# Substitutions in a minibinder against a clostridial PRC-barrel protein

The binder covered a surface made up of an acidic strand, the loop and strand that follow it, a short N-terminal helix and a neighbouring hydrophobic patch. The target was a PRC-barrel domain-containing protein from Clostridia, and the binder was a 72-residue design with one strand and four helices.

Target sequence: MRLCELREMEVINGCTCKRLGCVEDLEIDLCRGCMDAIIVPVPGKICGLWGAEKEYVIPVECIKKVGPDIILVEISEERCLK

Starting binder sequence: PSELARFSLQELELFERFYEFYKKHGSFALVRAEMEKYVSRRMADTMMKFLKAIVAAGGKSINDIIEELFNQ

The two are predicted to dock like this:
Amino acid sequence: MRLCELREMEVINGCTCKRLGCVEDLEIDLCRGCMDAIIVPVPGKICGLWGAEKEYVIPVECIKKVGPDIILVEISEERCLK
Amino acid sequence: PSELARFSLQELELFERFYEFYKKHGSFALVRAEMEKYVSRRMADTMMKFLKAIVAAGGKSINDIIEELFNQ
């Protein structure tokens, strides 16, 4: 998978069947040179509140399957919402 | 101890260009100078740490790292 392909993929939570959005950022472990988490922003007007820029921080171990256009994760949305 | 840094996908694409520049020229100092033309000093510091970690781990590209993690 390429970076350009990654940005087109939609993240889906298998626990809720909810479409979480697309990956915007990655968290990288600079000591190991590996990916630690994917960051999926909460869609624009989720709260519509000032300073309410929340996102899902999804550890890579929660990624269960990567298809051609979908990244399947299994998460507690409450616990991953930052 | 782990040291986590956040990169946007756009920043990672830019990082790939710097990694190709490193592979072409073989010099961390030249890559650092090139980075400073496009990114802040703080971001260049972070990218240099990541570059050095990748080189120490055998010189894998960003795409290779993504493929390995998702193909498990």
């Amino acid at each position: 998978m390429r970076l350009c392909e990654l940005r087109e993929m939609e993240v889906i939570n298998g626990c809720t069947c909810k479409r979480l959005g697309c990956v915007e950022d990655l968290e990288i472990d600079l000591c190991r040179g590996c990916m630690d988490a994917i960051i999926v922003p909460v869609p624009g007007k989720i709260c519509g509140l000032w300073g309410a820029e929340k996102e899902y921080v999804i550890p890579v171990e929660c990624i269960k399957k990567v298809g051609p256009d979908i990244i399947l994760v299994e998460i507690s949305e409450e616990r991953c919402l930052k | 101890p782990s040291e986590l840094a956040r990169f946007s996908l756009q920043e990672l694409e830019l990082f790939e260009r710097f990694y190709e520049f490193y592979k072409k020229h073989g010099s961390f100092a030249l890559v650092r100078a090139e980075m400073e033309k496009y990114v802040s000093r703080r971001m260049a510091d972070t990218m240099m740490k990541f570059l050095k970690a990748i080189v120490a781990a055998g010189g894998k590209s960003i795409n290779d790292i993504i493929e390995e993690l998702f193909n498990q």

All structures and outcomes here were predicted rather than measured, and real binding may differ.

In the starting model, the binder's strand paired with target residues L26 to L30, while its first, third and fourth helices covered the surrounding surface. Each round altered the best design so far, called the incumbent, and was compared with it. Target residues are always labelled as such, and all others belong to the binder.

## Round 1: L69I

Predicted affinity rose with L69I, in the fourth helix. Leucine had rested against target M35, and isoleucine kept that contact while also reaching target V60, suggesting that its branching better suited this hydrophobic patch. Elsewhere, S2 gained a hydrogen bond to target D29, and F70 met target I71. The substitution was carried forward.

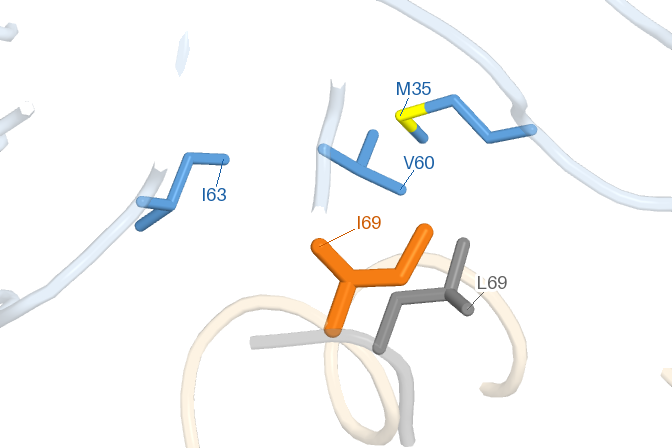
L69I beside target M35, V60 and I63, with the old side chain in gray, the new one in orange and target residues in blue. These views use one predicted model apiece and draw its polar contacts as dashes; a bond that most other predictions lack is treated as absent in the text.

## Round 2: I65Q

I65Q, in the same helix, raised predicted affinity. Isoleucine had only grazed target G33 and M35, whereas glutamine hydrogen-bonded to their backbones and lay against target C34. Its amide probably satisfied backbone groups that a hydrocarbon could not. Among other shifts, R6 gained a salt bridge to target E27 and S2 lost its hydrogen bond. This variant became the incumbent.

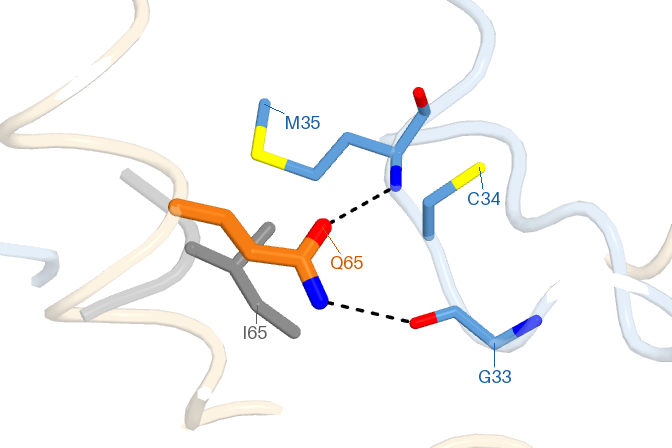
I65Q with target G33, C34 and M35.

## Round 3: I66L

Predicted affinity was essentially unchanged by I66L, also in the fourth helix. Isoleucine had touched target M1, R2, L3 and M35, of which leucine retained L3 and M35. Those hydrophobic contacts were apparently sufficient, but the substitution was not kept.

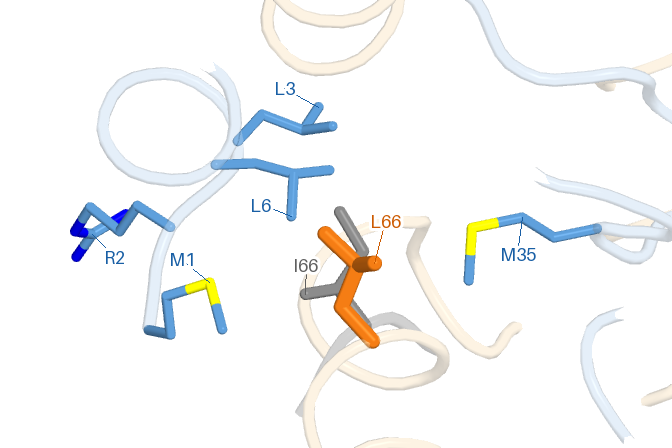
I66L among target M1, R2, L3, L6 and M35.

## Round 4: K49R

With K49R in the third helix, predicted affinity held steady. Arginine preserved the positive charge but only brushed target L30, against which lysine had rested, so that contact seemed to contribute little. The incumbent stood.

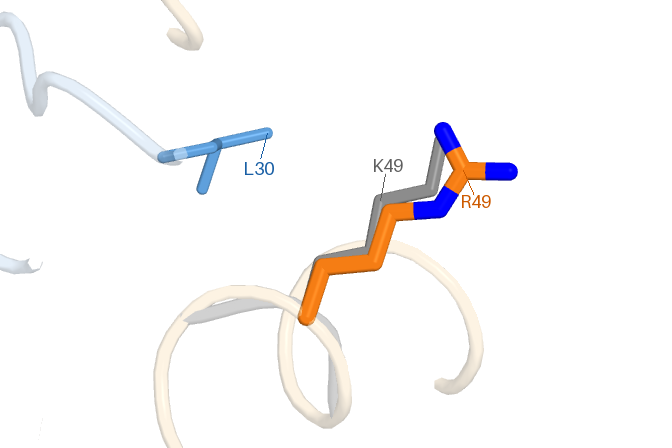
K49R next to target L30.

## Round 5: A5W and L9T

Predicted affinity fell when A5W, in the strand, was combined with L9T, in the first helix. Like alanine, tryptophan made a backbone hydrogen bond to target I28 and touched target L30. Threonine kept the backbone bond to target E24 but exchanged leucine's contacts with target R7, V23 and L26 for target L3, which L12 no longer touched. The smaller, polar residue at position 9 was a plausible cause, although neither substitution was tested alone. Both were discarded.

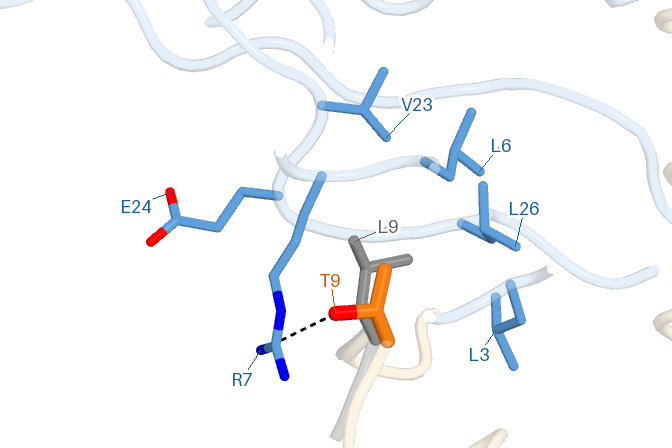
L9T with target L3, L6, R7, V23, E24 and L26.

## Round 6: L9K

L9K lowered predicted affinity. Lysine stayed against target R7 but lost target V23 and L26, along with the backbone bond to target E24. As with threonine, a polar residue appeared to cover this hydrophobic spot poorly, and a positive charge beside the target's arginine may have added a penalty. L9 was retained.

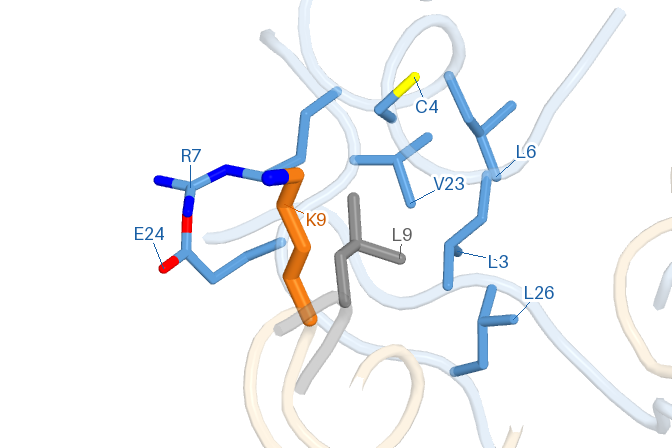
L9K with target residues including R7, V23, E24 and L26.

## Round 7: F7D

Predicted affinity fell sharply with F7D, in the strand. Phenylalanine had lain against target I28 while its backbone paired with target L26. The variant could not be placed reliably on the target, so its contacts were unknown. Aspartate probably failed to replace the hydrophobic ring, and it brought negative charge to an already acidic strand. It was rejected.

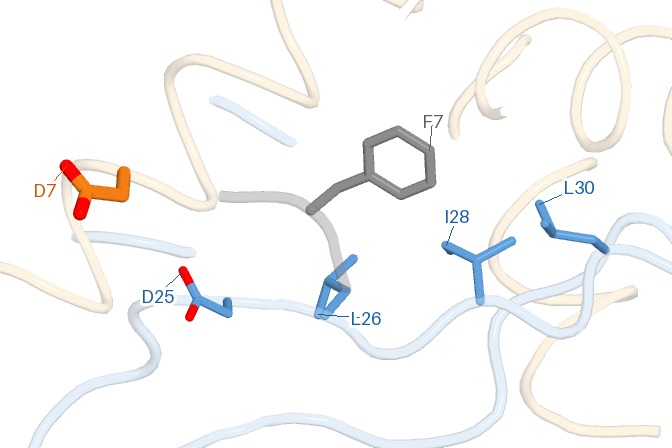
The F7D variant laid onto the earlier design's pose, with target D25, L26, I28 and L30.

## Round 8: I66L and F70A

Together, I66L and F70A in the fourth helix raised predicted affinity. F70 had touched target M1, L6, I63, V66 and I71, whereas alanine reached only target V66. L66 kept the contacts that isoleucine had made and added target L6. In addition, I69 reached target I63, and E67 hydrogen-bonded to the backbone of target M1.

Because I66L alone had been neutral in the same incumbent, the gain depended on F70A, either by itself or in partnership with leucine. Removing the ring may have let neighbouring residues settle against the target. Both substitutions were carried forward.

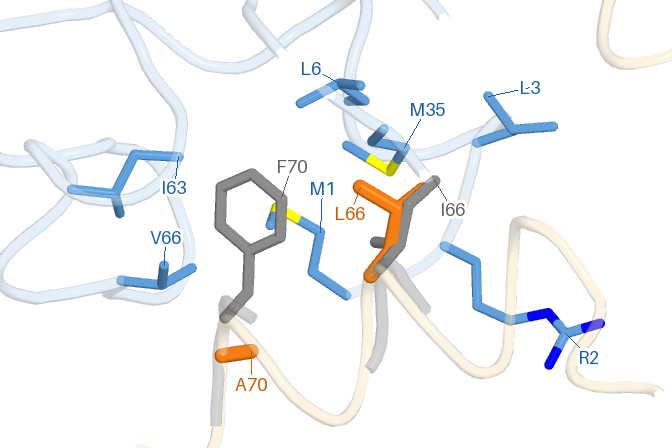
I66L and F70A with target M1, R2, L3, L6, M35, I63 and V66.

## Round 9: A5K and F7K

The strand substitutions A5K and F7K produced a large fall in predicted affinity. Neither lysine held a consistent contact, so the backbone bonds to target I28 and L26 disappeared, as did the hydrophobic contacts of these positions with target I28 and L30. R6 also lost target E27 and I39. Charged side chains seemed to disrupt the strand pairing, though their separate effects were unresolved. Neither was kept.

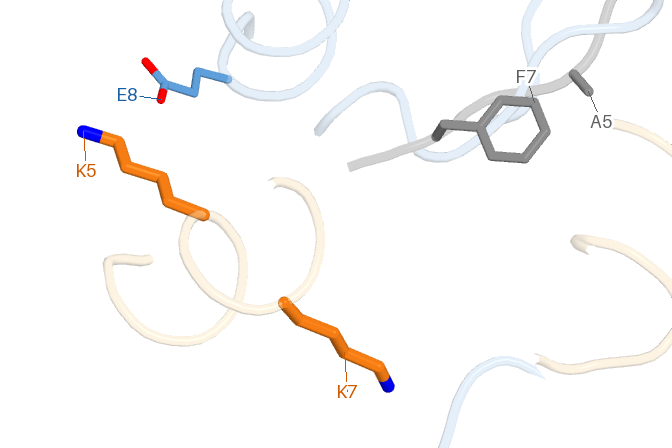
A5K and F7K, with the old binder laid onto the new pose and target E8 drawn.

## Round 10: A53S

A53S, in the third helix, left predicted affinity about the same. Alanine had skimmed target L30 to G33, while serine hydrogen-bonded to the backbones of target L30 and G33 and touched target C31. The new bonds may merely have repaid the cost of removing water from the hydroxyl. A53 remained.

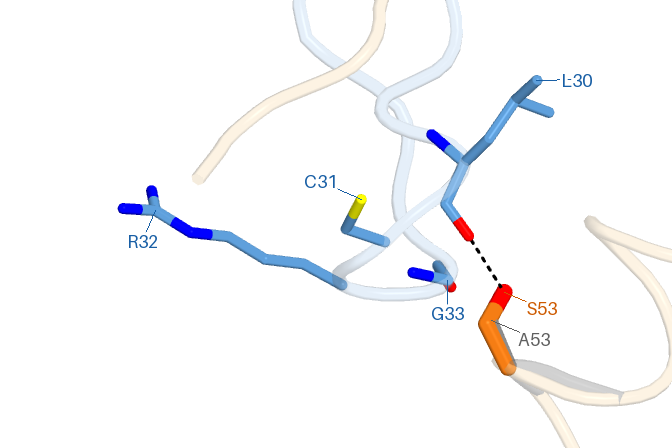
A53S beside target L30, C31, R32 and G33.

## Round 11: L12F

Predicted affinity fell steeply with L12F, in the first helix. Phenylalanine touched target L3, L26 and I28 just as leucine had, so its own contacts did not explain the result. Although some contacts formed elsewhere, R6 lost target D25, L9 lost its packing against target E24, and E13 lost target L3. The larger ring may have crowded a closely fitted site and displaced its neighbours. The incumbent kept leucine.

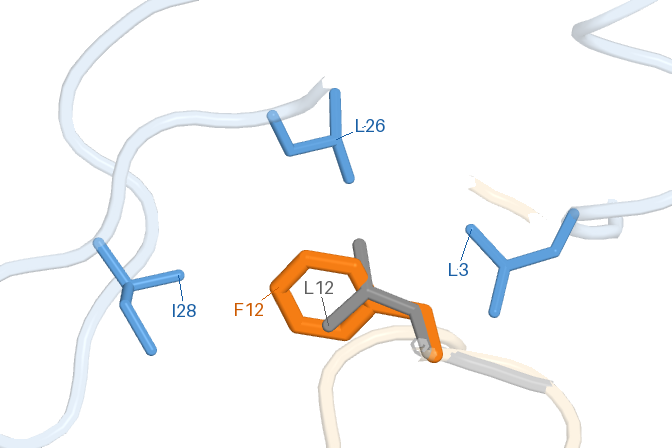
L12F against target L3, L26 and I28.

## Round 12: E3N and E67M

No appreciable change in predicted affinity followed E3N, in the N-terminal loop, with E67M, in the fourth helix. Asparagine preserved the backbone bond to target L30, added a hydrogen bond to target D29 and leaned on target C31 instead of target L30. Methionine lost glutamate's bond to the backbone of target M1. The effects were either small or offsetting, and neither substitution was adopted.

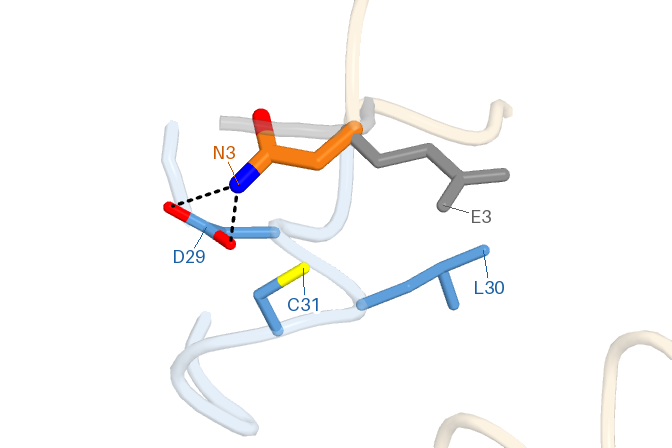
E3N with target D29, L30 and C31.

## Round 13: F7N

F7N caused a large fall in predicted affinity. Where phenylalanine had paired with target L26 and covered target I28, asparagine gave no dependable model of the complex. Since this residue is neutral, charge alone could not account for the losses at position 7, and the missing hydrophobic ring was the likelier common cause. F7 stayed.

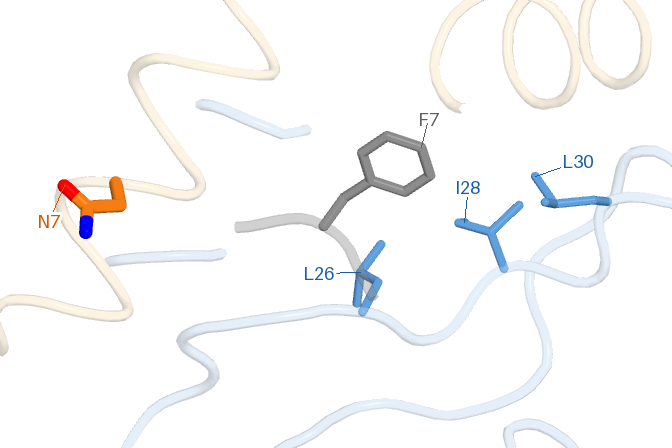
The F7N variant laid onto the earlier design's pose, with target L26, I28 and L30.

## Round 14: I69M

Predicted affinity stayed level with I69M. Methionine kept isoleucine's contacts with target V60 and I63 and extended to target V66, while Q72 lost a hydrogen bond to the backbone of target I63. That loss, or methionine's flexibility, may have cancelled the extra reach. I69 was retained.

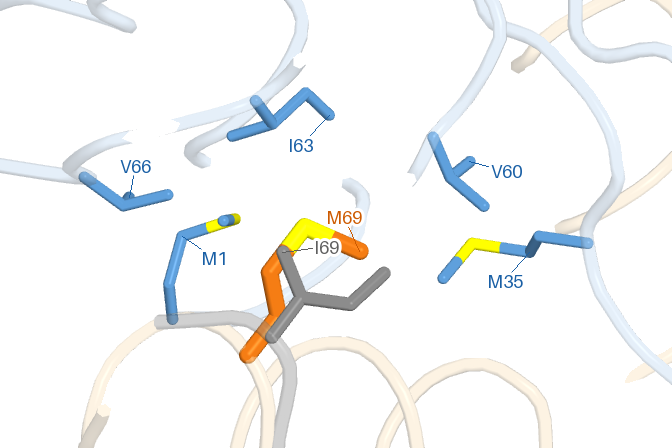
I69M among target M1, M35, V60, I63 and V66.

## Round 15: E3K and E67Q

Pairing E3K with E67Q made little difference to predicted affinity. Lysine reproduced glutamate's backbone bond and packing with target L30, and glutamine kept the bond to the backbone of target M1. Neither interaction appeared to need a negative charge. The incumbent was unchanged.

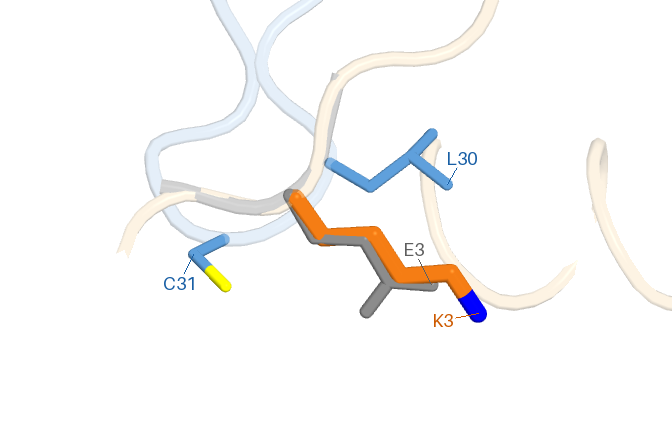
E3K beside target L30 and C31.

## Round 16: A53V

After A53V, predicted affinity was much as before. Valine met target R32 and G33 more fully than alanine had, but the losses elsewhere included T46 against target L30 and I54 against target G33. The added bulk seemed only to redistribute contact along the third helix, and it was not kept.

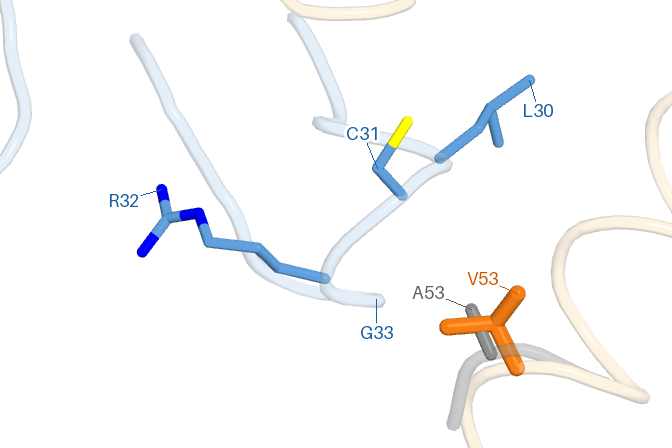
A53V with target L30, C31, R32 and G33.

## Round 17: L4I

L4I, in the strand, neither raised nor lowered predicted affinity appreciably. Isoleucine kept leucine's contacts with target D29 and D36 and added target E27, while L66 lost target R2. These acidic neighbours probably offered little reward for more hydrocarbon contact. The incumbent stood.

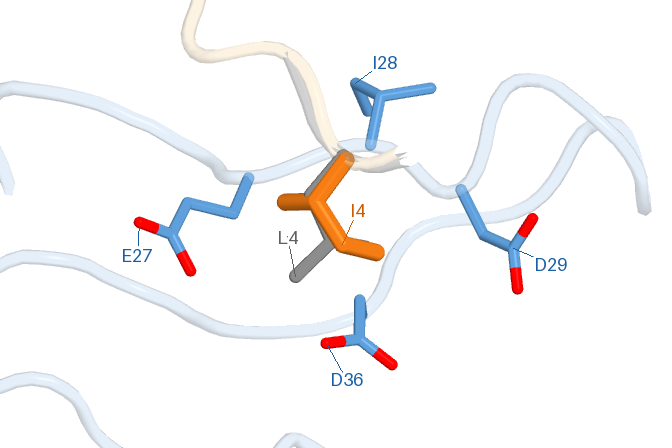
L4I with target E27, I28, D29 and D36.

## Final design: I65Q, I66L, L69I and F70A

The best design in the series combined the substitutions from rounds 1, 2 and 8. Its predicted affinity was far above that of the starting binder, and its interface was modelled with confidence.

Final binder sequence: PSELARFSLQELELFERFYEFYKKHGSFALVRAEMEKYVSRRMADTMMKFLKAIVAAGGKSINDQLEEIANQ

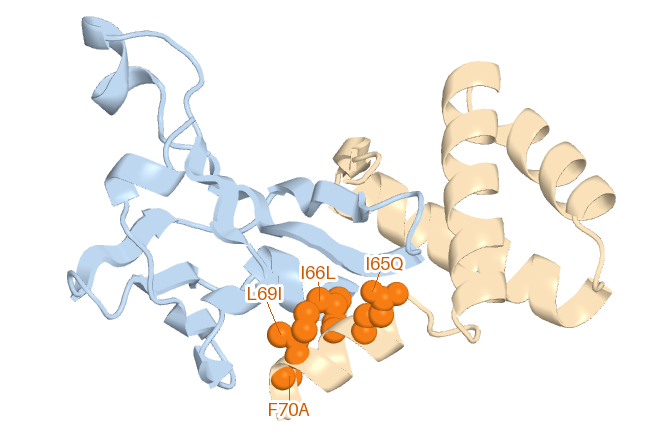
The whole final complex, with the target in pale blue, the binder in pale orange and side chains that differ from the start as orange spheres.

## What the predictions favored

The predictions favored a binder strand paired with target L26 to L30, supported by hydrophobic side chains of the appropriate size. These were phenylalanine at position 7 against target I28, leucine at 9 against target V23 and L26, and leucine at 12 against target L3, L26 and I28. R6 formed salt bridges with target E27 and E55, and F50 covered target I28 and L30, but neither was varied.

In the fourth helix, the favored arrangement had glutamine at 65 bonding to the backbone of target G33 and M35, isoleucine or methionine at 69 reaching target V60, and leucine at 66 paired with a small alanine at 70. Positions 3, 4, 49, 53 and 67 tolerated the substitutions tried without benefit, even when contacts were added. The changes to avoid, judged by predicted affinity, were polar or charged residues at 7 and 9 and a bulky aromatic ring at 12.